The starting design was a 94-residue minibinder that lay with its third and fourth helices against a mostly helical face of the target, a 2-hydroxyacyl-CoA dehydratase from Gammaproteobacteria (possibly one domain of it). Every structure and verdict on binding here came from prediction, with nothing measured.

Target sequence: MRYNQVRDLVAWAADFHGRMARQFSDTAKEAESERLQMALDYLASEELRMKTGLEDALADDSEHQKVLNTWFDDASDFPQPPELERLAQYATYDSIDAAMNVSVEAHNALQRLYAYRAEKAAIPESADFFNALAEGHEAEVRRIVSQFEEFSDL

Starting design: DEDFEELKKEVSSYKNVSEEIKELFKKAVELAEELAKKSKSKEYAKFFVNVMYPNMKRILKRLKKIDPDDKEKNEELKEDLIFAIVLLKFMLSQ

Predicted starting complex, target first:
């Protein structure tokens, strides 16, 4: 996919979340333990929530159209870093630790991507948009880690 | 269609299951139903019902066959139910 505008990054990110949700959900169907299955379904639901949020931002009546129509100046700014595409490829998870580590890794990478985009933003509205996304992923990492600590006591 | 009341009625009939585990199961079912109703997004409500209802049905099948004297398996089932309750309460608080 050629990227040209911010909307292409956001569309790619929405698709990335959908792929991660599918990996978690499909693995959950085959999980050996009920706890692993429930953890994977939780992670899938969090990815779907983020996908839906990005799709709402892309909607034609969204307040973000000015930001979405902004162009990228450099091909190196395109959002498909190899580590994120690797995480979105088919995978199976055999432990709660493994699944949560992948989710944390993905959200940390997205946070760095959005923080970089906010730093390079040409207009304040774009910086605000990307900073909000980066903050959302920081919060998600904290939620996952907090839940993981509770799950490890079980 | 999903029938959360049927799940609670069925577990109540199991003579091989402790009252503690029955109450945990019914609590998990009630929280799952509450989460589905609380959601303003039909997509999220459908997701949770499609995930949690089959999950609760699988646990119910294990409960039907559980040996009440198998301490390890009863504790495992109890831990699974507590895990579900903690997770569902966390999701409801968001």
């Amino acid at each position: 996919m050629r990227y040209n505008q911010v909307r292409d990054l956001v569309a790619w990110a929405a698709d990335f979340h959908g792929r991660m949700a599918r990996q978690f959900s499909d693995t959950a169907k085959e999980a050996e333990s009920e706890r692993l299955q429930m953890a994977l379904d939780y992670l899938a639901s969090e990815e779907l929530r983020m996908k839906t949020g990005l799709e709402d931002a892309l909607a034609d009546d969204s307040e973000h159209q000015k930001v979405l129509n902004t162009w990228f100046d450099d091909a190196s700014d395109f959002p498909q870093p190899p580590e994120l595409e690797r995480l979105a490829q088919y995978a199976t998870y055999d432990s709660i630790d493994a699944a949560m580590n992948v989710s944390v890794e993905a959200h940390n990478a997205l946070q760095r991507l959005y923080a970089y985009r906010a730093e390079k933003a040409a207009i304040p509205e774009s910086a605000d948009f990307f900073n909000a996304l980066a903050e959302g992923h920081e919060a998600e990492v904290r939620r996952i880690v907090s839940q993981f600590e509770e799950f490890s006591d079980l | 269609d999903e029938d959360f009341e049927e799940l609670k009625k069925e577990v109540s009939s199991y003579k091989n299951v402790s009252e503690e585990i029955k109450e945990l199961f019914k609590k998990a079912v009630e929280l799952a139903e509450e989460l589905a109703k609380k959601s303003k997004s039909k997509e999220y409500a459908k997701f949770f019902v499609n995930v949690m209802y089959p999950n609760m049905k699988r646990i119910l099948k294990r409960l039907k066959k559980i040996d009440p004297d198998d301490k390890e398996k009863n504790e495992e089932l109890k831990e699974d139910l507590i895990f579900a309750i903690v997770l569902l309460k966390f999701m409801l608080s968001q």

From helix 4, binder F83, A84, L87, F90 and M91 covered a largely nonpolar patch around target M38, Y42 and F151, while E79 and D80 formed salt bridges with target R35. From helix 3, R58 and R62 paired with target E34, and F47, V51 and N55 rested on target S45, D41 and M38, respectively. Each mutation was made in the binder and compared with the reference, the best design up to that point.

D80H was far inferior by the score. The aspartate had touched target E34 and paired with target R35, whereas the mutant could not be placed with confidence. Histidine is bulkier and mostly neutral, so losing the charge pair was a plausible cause.

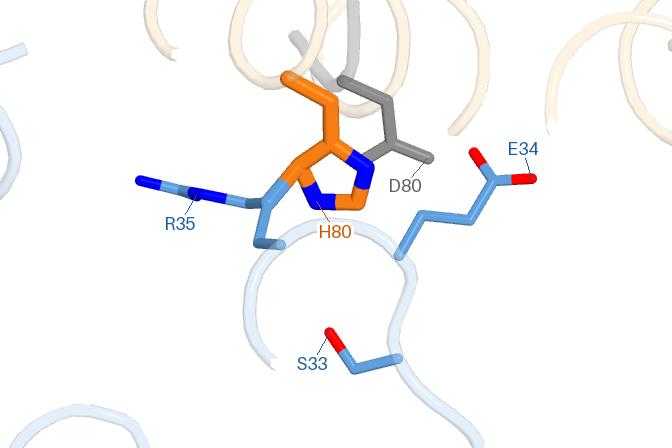
D80H near target S33, E34 and R35, with the old side chain gray, the new one orange and target residues blue. In every panel, a dashed line is a polar contact in that particular model; some don't hold up in repeat predictions, and the text doesn't count them.

V51I scored as inferior to the reference. Isoleucine rested on target D41 as valine had, and binder V86 gained contact with target E150. The contacts showed no clear fault, though extra hydrocarbon offers little to a carboxylate.

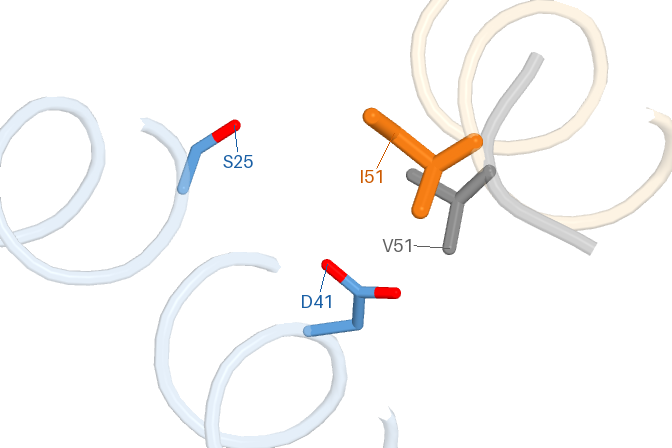
V51I with target S25 and D41.

With F83L, the result was far inferior. The phenylalanine had reached target R35, M38, A39, I96, F151 and L154, and the leucine mutant had no reliable docked position. Leucine may have fitted that pocket poorly, but no trustworthy contacts were available to check this.

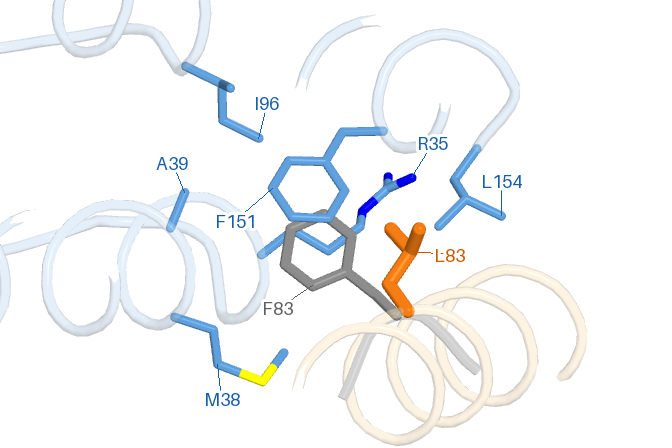
F83L, laid onto the earlier design's pose, with target R35, M38, A39, I96, F151 and L154.

E79L was superior by the score and became the reference. A salt bridge to target R35 gave way to nonpolar contact with the same residue. Arginine has a hydrocarbon stem that leucine can cover, and with binder D80 still supplying a countercharge, the second acid was probably dispensable.

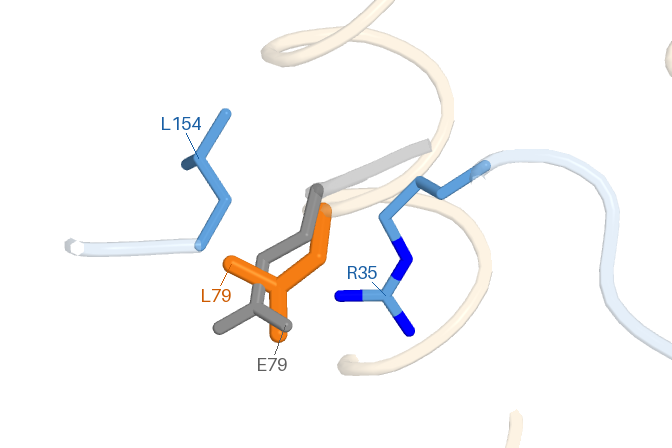
E79L with target R35 and L154.

A84T, made on the E79L background, proved inferior. Alanine had sat against target M38, but threonine only grazed it. Binder R58 lost its hydrogen bond to target Q37, and D80 went from packing against target E34 to an unfavorable approach of like charges. The branched, polar side chain seemed to disturb a close fit.

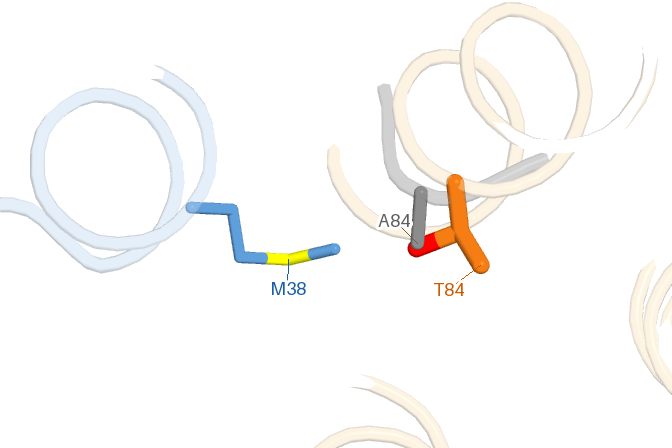
A84T with target M38.

The score rated V86F inferior. The ring kept valine's contact with target F151 and added target Q147, but neighboring binder L87 lost its hold on F151. The added bulk may simply have traded one contact for another.

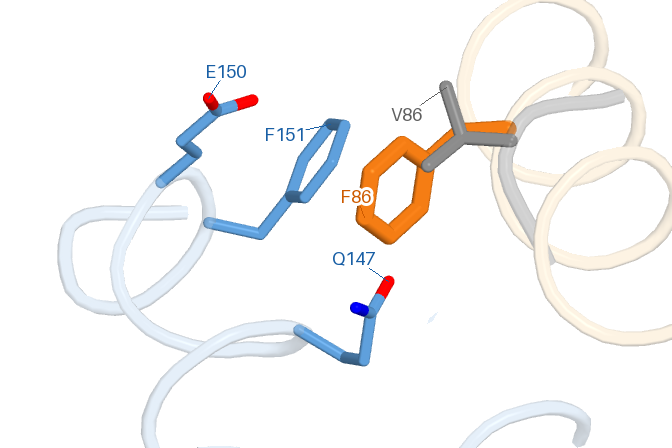
V86F with target Q147, E150 and F151.

N55D came out inferior. Asparagine had lain against target M38, while aspartate put a negative charge near target D41, a likely source of repulsion. Binder E43 also approached the like-charged target E55. New contacts from binder F47 to target L48 and from R62 to target E34 evidently did not compensate.

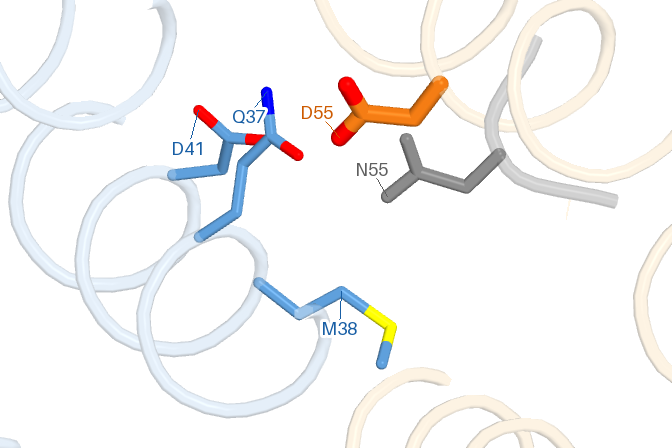
N55D with target Q37, M38 and D41.

For L87W, the score was far inferior. Leucine had fitted among target M38, Y42 and F151, and the tryptophan mutant yielded no dependable complex. The indole was probably too large for this central site.

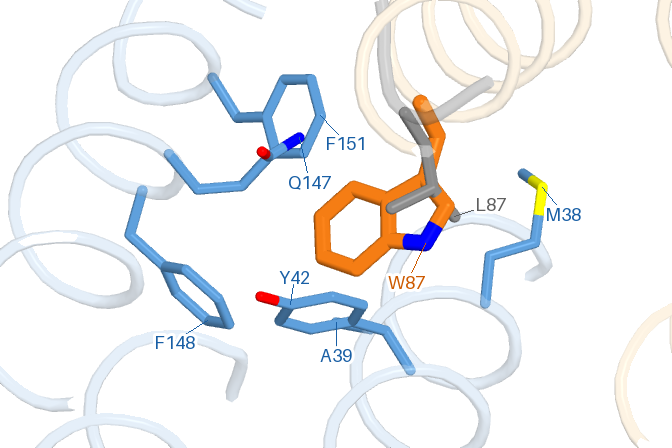
L87W with target M38, A39, Y42, Q147, F148 and F151.

D80Y was far inferior to the reference. As with histidine, the binding mode became uncertain once the aspartate that met target E34 and R35 was gone. Both replacements removed the charge and added a ring, so either change could have been responsible.

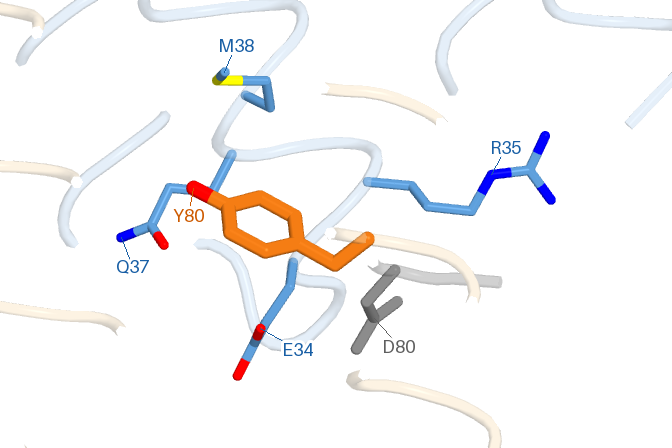
D80Y with target E34, R35, Q37 and M38.

V51N scored as superior and was carried forward with E79L. Asparagine kept the contact with target D41, and its amide plausibly suited that acidic neighbor better than a hydrocarbon did, although no hydrogen bond was seen. Nearby, binder Y44 and F47 gained target L48, and F47 also reached target A44. Binder E43 let go of target L48, and F90 of target R143.

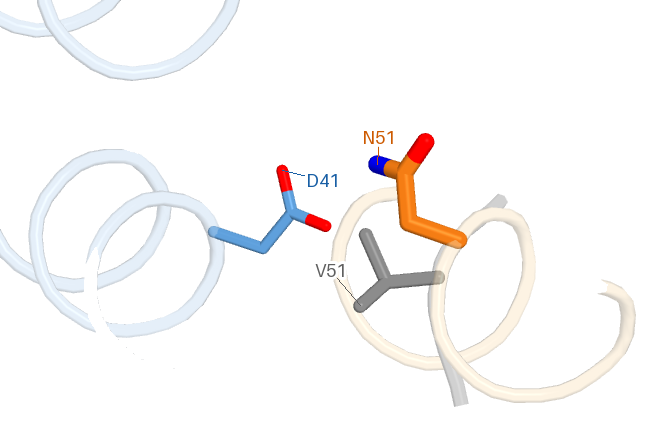
V51N with target D41.

V86F, now on the E79L/V51N background, was about level with the reference. The ring touched target Q147 and E150 as well as F151, and this time binder L87 lost nothing. That may explain the milder result, but the wider reach still brought no advantage, and valine stayed.

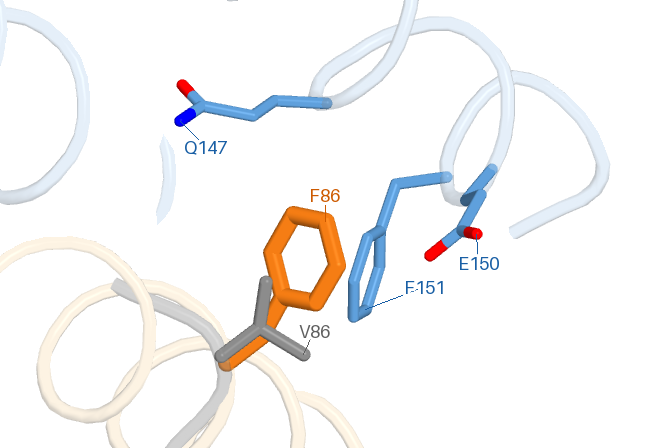
V86F in the E79L/V51N background, with target Q147, E150 and F151.

By the score, R58N was far inferior. Arginine had formed a salt bridge with target E34 and a hydrogen bond with target Q37, and the short, neutral asparagine scarcely reached either. Further along helix 3, binder F48 lost target D41 and Y42, and N51 lost D41. Binder E43 moved toward target L48, K51 and E55. The arginine appeared to hold the whole helix in register.

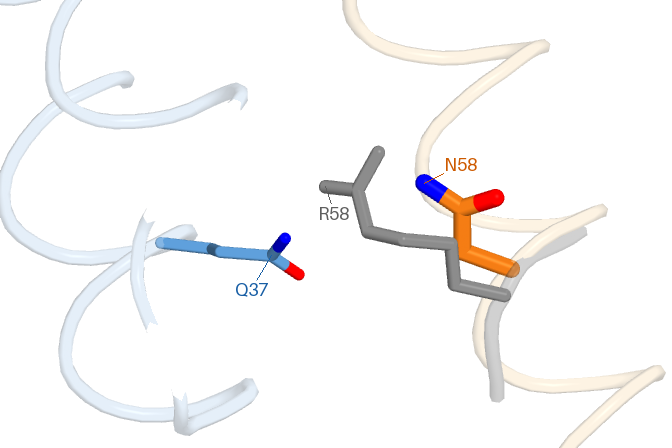
R58N with target Q37, the old binder laid onto the new pose.

Y44H was superior by the score and joined E79L and V51N in the reference. Histidine met the same target residues as tyrosine, S45, L48 and R49. Binder F90 gained target F151, while Q94 lost a hydrogen bond to target R49. The smaller ring may have let the helices settle better, though the contacts did not establish why.

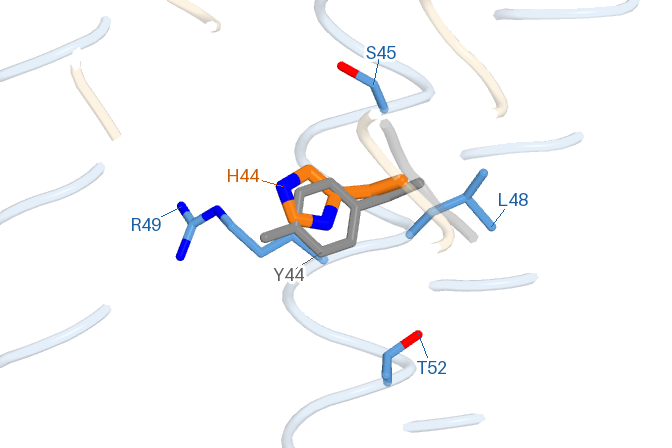
Y44H with target S45, L48, R49 and T52.

K46E turned out far inferior. Neither lysine nor glutamate made lasting contact with the target, yet binder H44 lost target S45 and R49, and F48 lost target D41. Binder N55 gained a hydrogen bond to target D41, and E43 came near both the positive target K51 and the negative target E55. The effect was presumably indirect, perhaps from reversing a charge close to binder E43 and an acidic target surface.

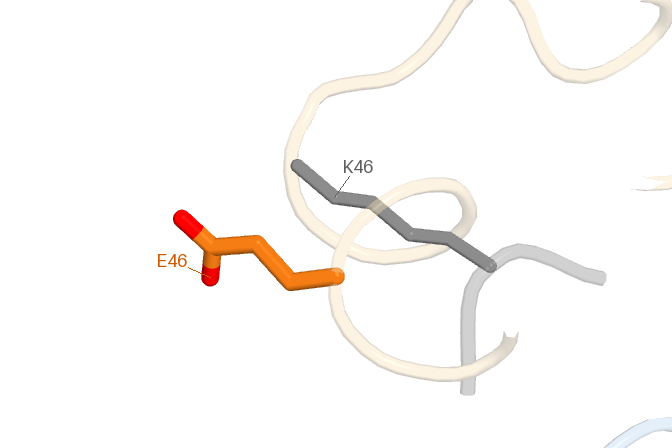
K46E, the old binder laid onto the new pose, with no target residue close enough to draw.

The reversion N51V was far inferior by the score. Valine still touched target D41, but binder L79 lost target R35 and F90 lost target F151. Together with V51I and V51N, this suggested that a polar side chain here helped seat the wider interface.

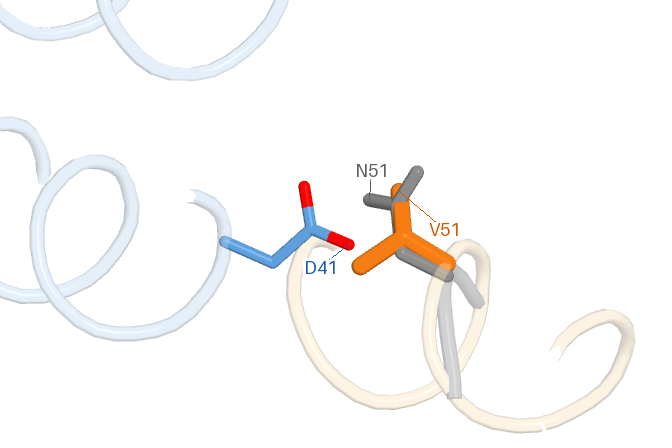
N51V with target D41.

F83V left the score essentially unchanged, and the reference kept phenylalanine. Valine retained target R35, M38 and F151 but gave up A39, I96 and L154, while binder F48 lost target S45. Size alone therefore could not explain the F83L result. The mutations acquired since then might have made the site more forgiving, but leucine was not retested.

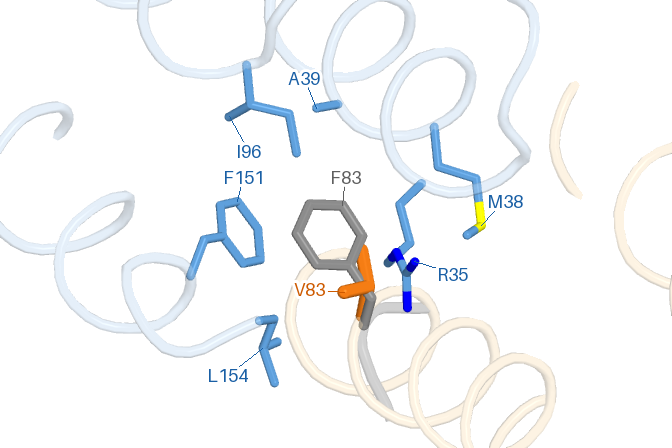
F83V with target R35, M38, A39, I96, F151 and L154.

The best design overall was Y44H/V51N/E79L, far superior to the start by the score and with a confidently predicted interface.

Final design: DEDFEELKKEVSSYKNVSEEIKELFKKAVELAEELAKKSKSKEHAKFFVNNMYPNMKRILKRLKKIDPDDKEKNEELKLDLIFAIVLLKFMLSQ

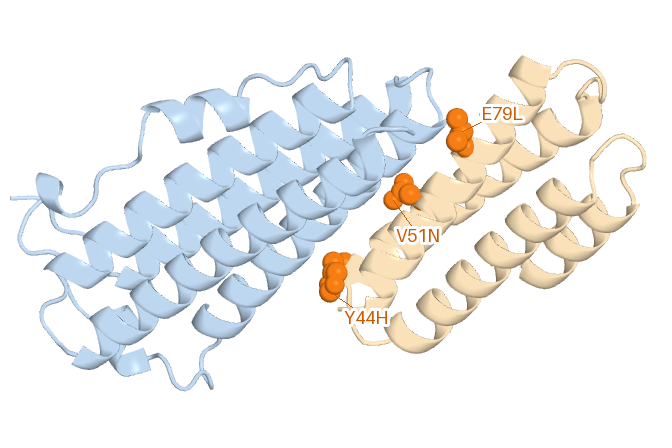
The whole final complex, target pale blue and binder pale orange, with the side chains that differ from the start as orange spheres.

For this target, the predictions favored a close-fitting nonpolar core from helix 4 over target M38, Y42 and F151. That meant a small alanine at binder 84 and leucine at 87, supported by F90 and M91, with no benefit from a ring at 86. Phenylalanine at 83 reached furthest across the patch, although valine did about as well in the final background. Beside the core, they favored a long, positive R58 for target E34 and Q37, and an acidic D80 with a nonpolar L79 for target R35. On helix 3, they preferred neutral amides at binder 51 and 55 near target D41 and M38, and histidine over tyrosine at 44, with F47 and F48 covering the surface around target S45. The changes they disfavored were rings at 80, a shortened, neutral 58, threonine at 84, tryptophan at 87, leucine at 83 (tested only in the starting design), branched hydrocarbons at 51, and negative charge at 55 or 46, even though 46 had no steady contact with the target.